# Designing a minibinder against a DUF2249 domain-containing protein

The target was a DUF2249 domain-containing protein from Pseudomonadota.

Target sequence: MAAELTAPHWQASDGKHIDVRDLPPPEPMLQILALLETVETGDIIVHHHREPIYLYPELAERGWNHEVMEDALAEGGEFRLRIWRGSR

Starting binder sequence: SFKETLSLAIGAALRVAPSGLSEEELEAHFERLAEDFPLPDPEEDRIVVDGIEKVLKGGEEAYEEVRRKYLQ

Computed backbone of the complex, before any changes:
């Protein structure tokens, strides 16, 4: 049974967004990974309250790349990731 | 769910376990993993916390033992 996404999520021109900042652990990681299962093309944008260091190996194992979006950090307190497939 | 959370927690622990980290660095990973993978049921939470510790100390062998016991 797939986990239901309760975090705010939406499609924008730069990718599929999910905002896990208000979720208690372990939900941020669970919901990000569940969203990845549903996305076939395009980028994923994660809005997080801190760097999700344990997510990175899970992404790599599943064929996803990531980068930190530094302009969001400059706006104060949001950790934002862009995630995409390596063979796109 | 219990199985998803346990699986992710011990996987994360396995990936840091063989890194040549100090005792202080390993303890910091233990504390953060326990914070990042809590469960509301105390018995299930204890299993996750114990699994994290075992894998941080015992690496791949401990990981496979925990996985066999709870994730088969």
């Amino acid at each position: 049974m797939a986990a239901e996404l309760t975090a705010p999520h939406w499609q924008a021109s730069d990718g599929k967004h999910i905002d896990v900042r208000d979720l208690p652990p372990p939900e941020p990681m669970l919901q990000i990974l569940a969203l990845l299962e549903t996305v076939e093309t395009g980028d994923i944008i994660v809005h997080h309250h801190r760097e999700p260091i344990y997510l990175y190996p899970e992404l790599a194992e599943r064929g996803w790349n990531h980068e930190v979006m530094e302009d969001a950090l400059a706006e104060g307190g949001e950790f934002r990731l862009r995630i995409w497939r390596g063979s796109r | 769910s219990f199985k998803e959370t346990l699986s992710l927690a011990i996987g994360a622990a396995l990936r840091v376990a063989p890194s040549g980290l100090s005792e202080e660095e390993l303890e910091a990973h233990f504390e953060r993993l326990a914070e990042d993978f809590p469960l509301p049921d105390p018995e299930e939470d204890r299993i996750v916390v114990d699994g994290i510790e075992k894998v941080l100390k015992g690496g791949e062998e401990a990981y496979e033992e925990v996985r066999r016991k709870y994730l088969q």

All structures and binding effects described here were predicted by computation, and none was measured in an experiment.

## The binder's first two helices

The first candidate combined two replacements, S1F and L33F. Binder S1 only grazed target L30, while binder L33, in helix 2, rested against target Y54. The pair was predicted to be very harmful, and the starting design remained the template, the best design so far and the basis for the next candidate. The binder could not be placed reliably on the target. An added aromatic ring may have crowded the interface, but the effects of the two could not be separated.

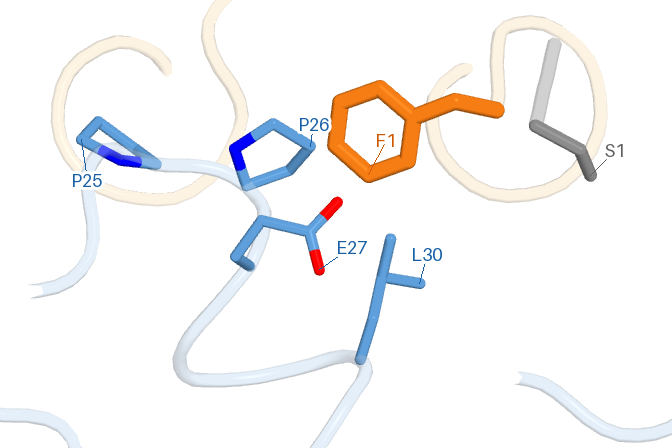
S1F is overlaid on the template's pose near target P25, P26, E27 and L30, with the old side chain in gray, the new one in orange and target residues in blue. Only one of the repeated predictions is pictured each time, with dashes for its possible hydrogen bonds; only those that persist from model to model count as bonds in the text.

L8R changed a helix 1 leucine that lay against target M29, L33 and E58. It came out far behind the template in the prediction, with no dependable binding pose. Although target E58 offered a possible partner for arginine, the methionine and leucine beside it probably made this site too nonpolar for a charged group.

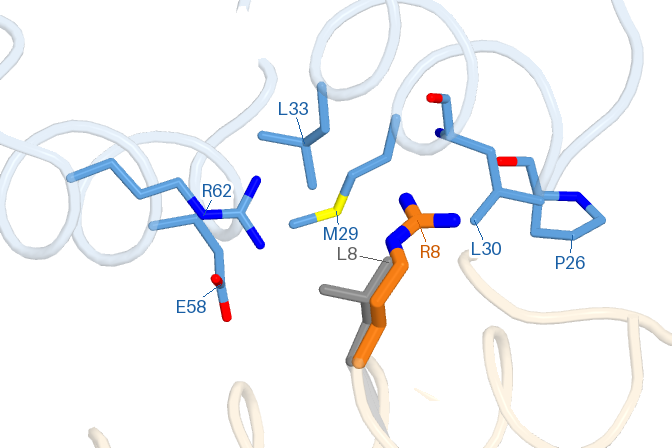
L8R is superimposed on the template's pose among target residues including M29, L33 and E58.

In helix 2, H29M replaced a histidine that both packed against target Y54 and formed a hydrogen bond with it. The calculation strongly disfavored this candidate and gave no trustworthy complex. Methionine can cover an aromatic surface, but it lacks histidine's flat ring and polar nitrogens, either of which may have mattered here.

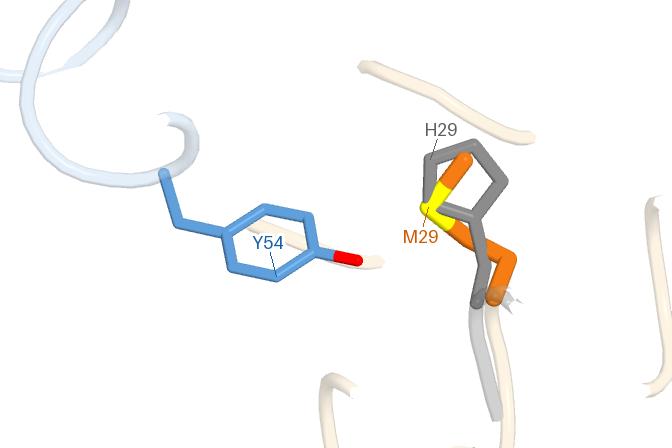
H29M is laid onto the template's pose beside target Y54.

T5R put arginine in place of a helix 1 threonine that touched target P26. It was predicted to be very harmful, and the binder's position became uncertain. A compact threonine plausibly fitted against the proline ring better than a long, charged side chain could.

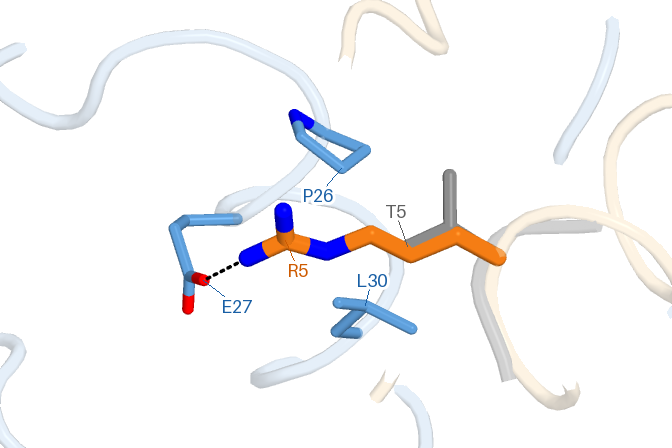
T5R is shown with target P26, E27 and L30.

One position earlier, E4N exchanged a glutamate that leaned on target L30 for a shorter, neutral residue. The replacement was predicted to be harmless but brought no gain, so the template was kept. Binder N4 scarcely reached target L30, which suggested that neither the glutamate's charge nor its packing had contributed much.

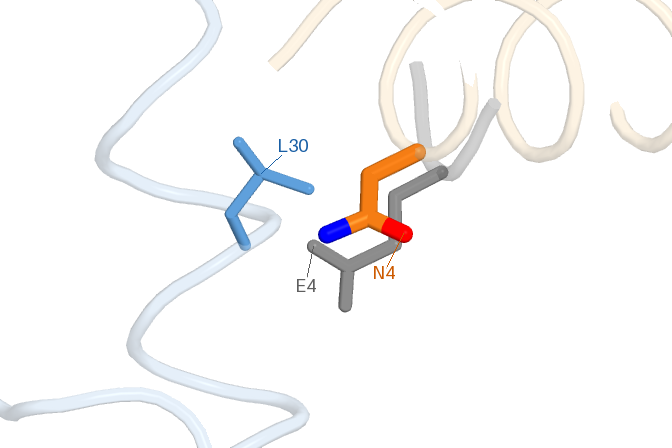
E4N is shown next to target L30.

## Around target R50, Y54 and E58

R32I and E35W were made together in helix 2. Binder R32 lay against target R50, I53 and Y54 and donated a hydrogen bond to the backbone of target E51, despite sharing a positive charge with the nearby R50. Binder E35 only brushed target P25 and R50. The candidate came out far behind in the prediction and had no reliable pose. Two hydrophobic side chains may have suited this partly charged surface poorly, though neither could be blamed alone.

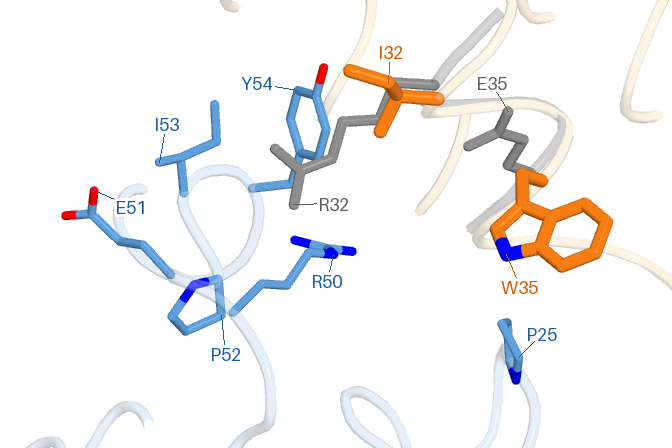
R32I and E35W are shown with target P25 and the stretch from R50 to Y54.

A12N enlarged a helix 1 alanine whose methyl group sat against target Y54. It was strongly disfavored by the calculation. With no convincing complex to inspect, the likeliest explanation was that the space beside the tyrosine ring was too tight for a larger side chain.

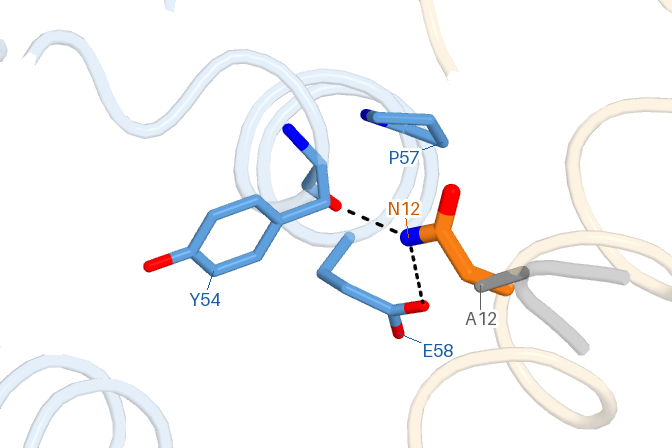
A12N is shown near target Y54, P57 and E58.

About a turn farther along, R15L removed an arginine that contacted target P57 and formed salt bridges with target E58 and E61. This was predicted to be very harmful. The leucine still met the proline, but the salt bridges were gone, and binder T5 lost its contact with target P26. Nonpolar packing apparently could not substitute for charge pairing at this acidic patch.

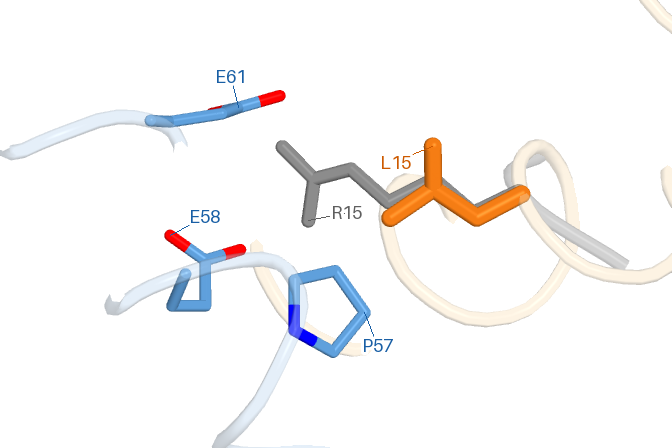
R15L is shown facing target P57, E58 and E61.

D36N turned a helix 2 aspartate, which formed a salt bridge with target R50, into its neutral amide. The candidate came out far behind in the prediction. Binder N36 made only glancing contact with target P25, P26, R50 and Y54, and binder E4 no longer packed against target L30. Because aspartate and asparagine are nearly the same size, the missing negative charge was the probable cause.

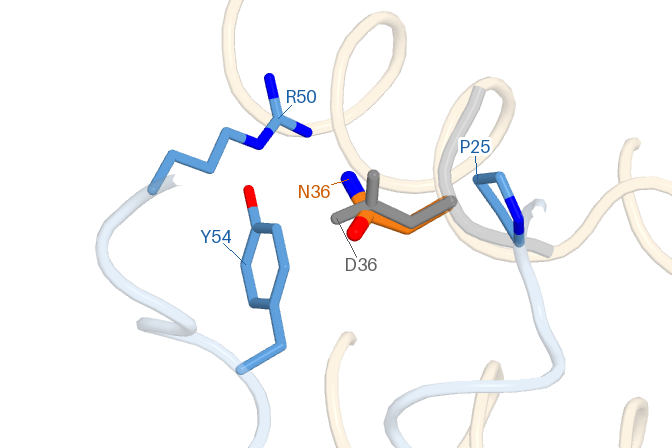
D36N is shown with target P25, R50 and Y54.

## Along helix 1, from target L30 to E61

The next candidate carried E4L and K69R. Binder E4 rested on target L30, whereas binder K69, in helix 4, had no consistent contact with the target. The pair was predicted to be helpful and became the new template. Binder L4 packed against target L30, and binder R69 stayed out of the interface. A leucine meeting another leucine was a plausible source of the gain, consistent with the lack of benefit from polar asparagine there, but neither replacement was tested alone.

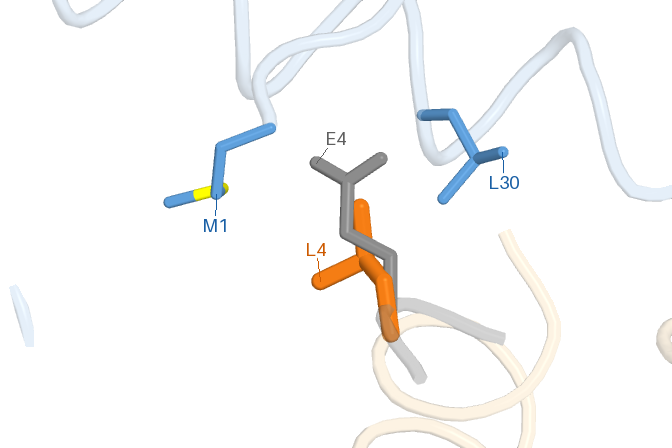
E4L is shown with target M1 and L30.

A12L was then combined with E35S. Binder A12 touched target Y54, and in this template binder E35 formed a salt bridge with target R50. The calculation strongly disfavored the combination and could not settle on a bound arrangement. As with A12N, crowding at the tyrosine was a reasonable suspicion, although removing the salt bridge could also have contributed.

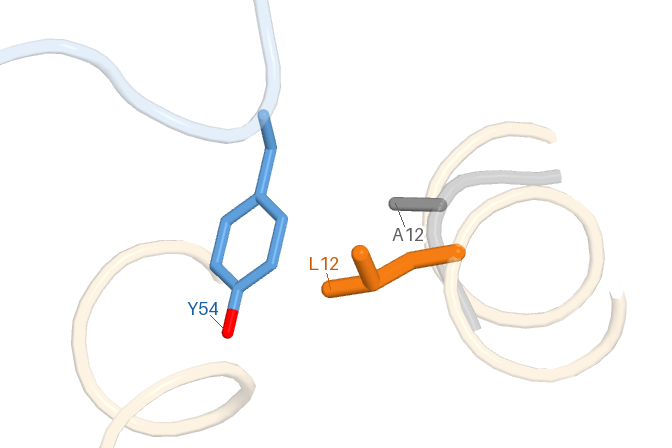
A12L is overlaid on the template's pose next to target Y54.

G11R added a long, basic side chain at a helix 1 position where glycine had made no lasting contact with the target. It came out ahead in the prediction and was carried forward with L4 and R69. Binder R11 formed salt bridges with target E58 and E61, the glutamates also approached by binder R15. These pairings seemed to outweigh the nearby positive charge of target R62 and the loss of packing between binder L8 and target M29 and between binder R15 and target E61. Replacing glycine may also have steadied the helix.

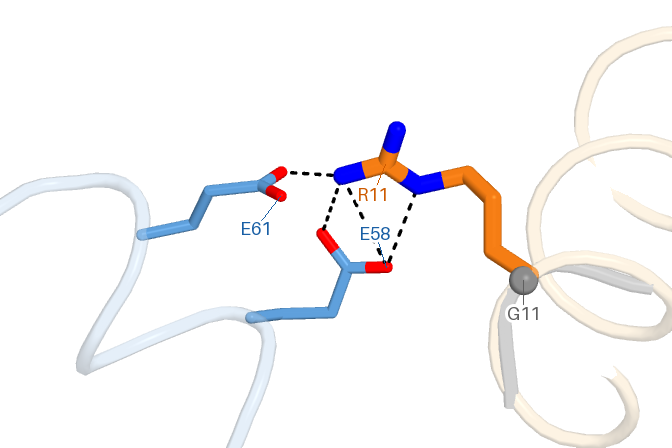
G11R is shown opposite target E58 and E61.

## Helix 2 at target Y54

L33W placed tryptophan where the binder's leucine lay against target Y54. It was predicted to be very harmful. The tryptophan still touched the tyrosine, binder D36 and F37 now did too, and binder L8 regained its contact with target M29. However, binder R15 lost its salt bridge with target E58. The bulky ring may have shifted how the helices sat on the target, in a way that the added packing could not make up for.

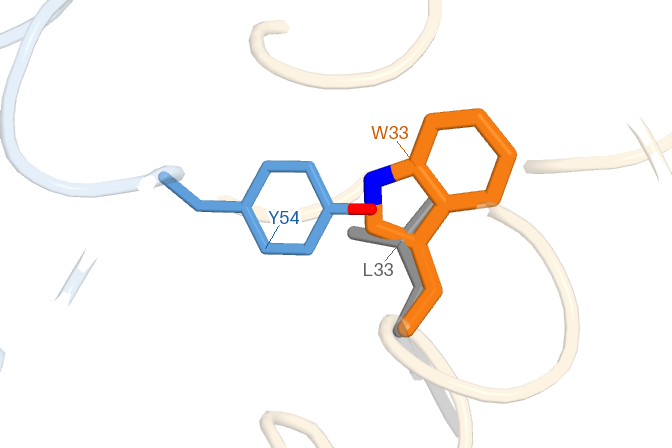
Binder replacement L33W is shown against target Y54.

R32L changed only the arginine that spanned target R50, I53 and Y54 and hydrogen-bonded to the backbone of target E51. The candidate came out far behind the template in the prediction. Leucine kept just the tyrosine contact, and the salt bridge from binder E35 to target R50 disappeared. A shorter, branched, nonpolar residue seemed a poor match for this site, in line with the earlier candidate containing R32I.

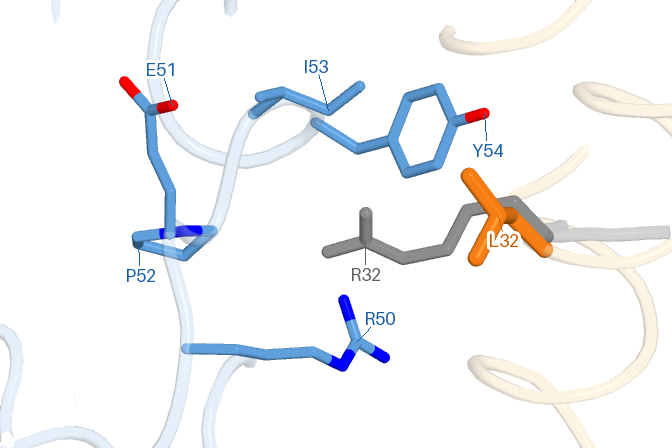
R32L is shown beside target R50, E51, P52, I53 and Y54.

H29N and L33F together altered two binder residues that packed against target Y54, the histidine also supplying a hydrogen bond. They were strongly disfavored by the calculation, which yielded no credible pose. Asparagine may not have reproduced histidine's geometry, or phenylalanine may have been too bulky. Every candidate with an aromatic residue at binder position 33 fared badly, but only L33W isolated that change.

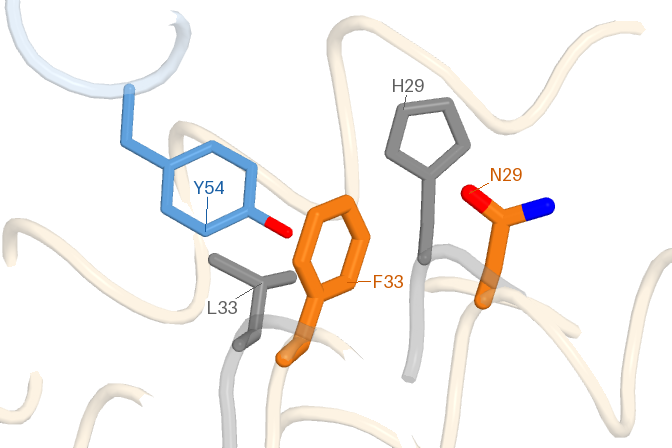
H29N and L33F are shown with target Y54.

## Helix 3 and the contacts with the target's loops

I52L swapped one hydrophobic residue for its isomer in binder helix 3, at a site with no persistent target contact. It was predicted to be harmless, ranking about level with the template, and was not adopted. The leucine did not engage the target either, as might be expected of a conservative change outside the interface.

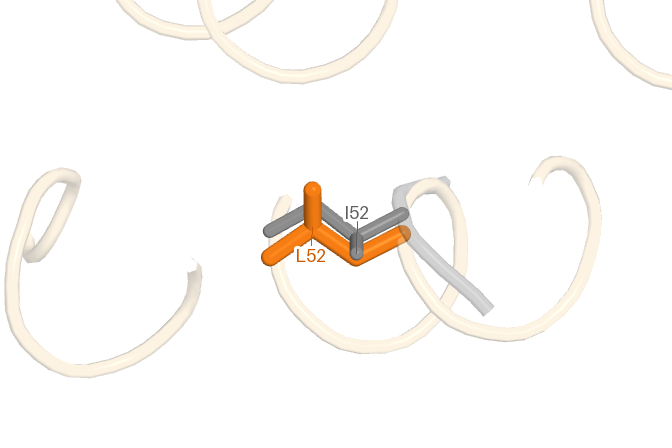
I52L is shown with no target residue near enough to be drawn.

P38R replaced a proline in the loop after helix 2, which in this template rested on target P25. The calculation favored it, and it joined the template. The arginine itself only skimmed target P25 and P26, so its own contacts did not explain the gain. Neighboring binder L39, however, now packed against target P26. Removing proline's backbone constraint may have let the loop bring that leucine into place.

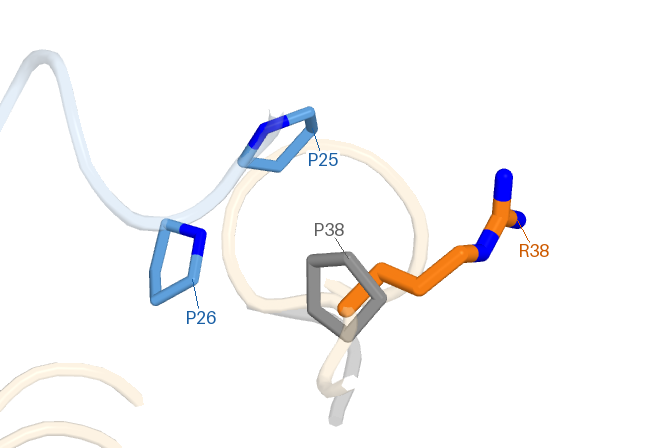
P38R is shown near target P25 and P26.

R32K substituted lysine for the helix 2 arginine that contacted target R50, I53 and Y54 and the backbone of target E51. It came out about even in the prediction, and the template kept its arginine. Lysine retained only the packing against target Y54, just as leucine had, yet carried no comparable penalty. The backbone hydrogen bond therefore appeared dispensable, and a long, flexible side chain with a positive tip may have been what mattered.

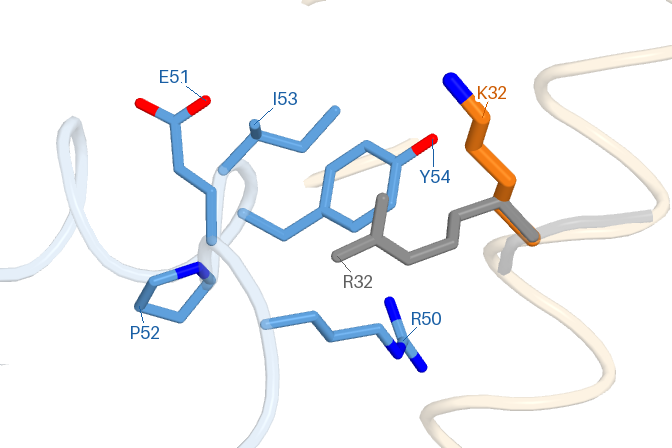
R32K is shown alongside the target stretch from R50 to Y54.

## The whole interface

The best design overall was the template that carried E4L, G11R, P38R and K69R. It came out far ahead of the starting design in the prediction, and its interface was modelled with confidence.

Final binder sequence: SFKLTLSLAIRAALRVAPSGLSEEELEAHFERLAEDFRLPDPEEDRIVVDGIEKVLKGGEEAYEEVRRRYLQ

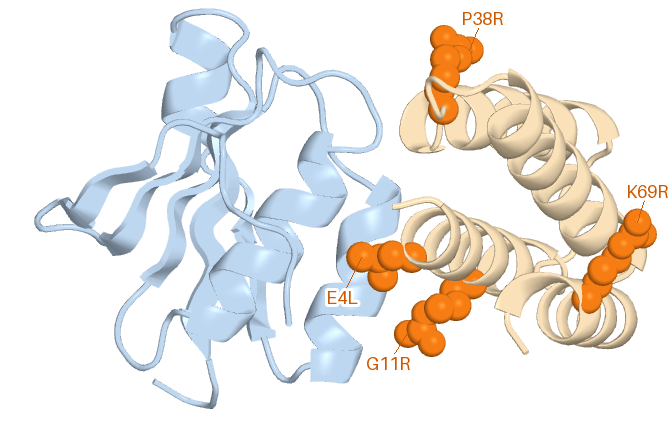
The whole final complex is shown with the target in pale blue, the binder in pale orange and the side chains that differ from the start as orange spheres.

The predictions favored a close fit around target Y54, built from a small alanine at binder position 12, a hydrogen-bonding histidine at 29, a leucine at 33, and arginine or lysine at 32. On either side, they favored complementary charges: binder R11 and R15 facing target E58 and E61, and binder E35 and D36 facing target R50. Of those two binder acids, only D36 was tested by itself.

Against the nonpolar surface formed by target P26, M29, L30 and L33, the preferred design presented a compact T5 and the hydrophobic L4, L8, F37 and L39. The roles of binder F37 and L39 were inferred from modelled contacts, since neither was replaced. The adjoining binder loop did better with arginine than with proline at position 38.

The changes to avoid, according to the calculations, were arginine at binder position 5 or 8, larger residues at 12 or 33, loss of the histidine at 29, and loss of the charge at 15, 32 or 36. Overall, the predictions favored preserving the residues around target Y54 and seeking gains at the edges of the interface, with side chains matched to the chemistry of the target surface opposite them.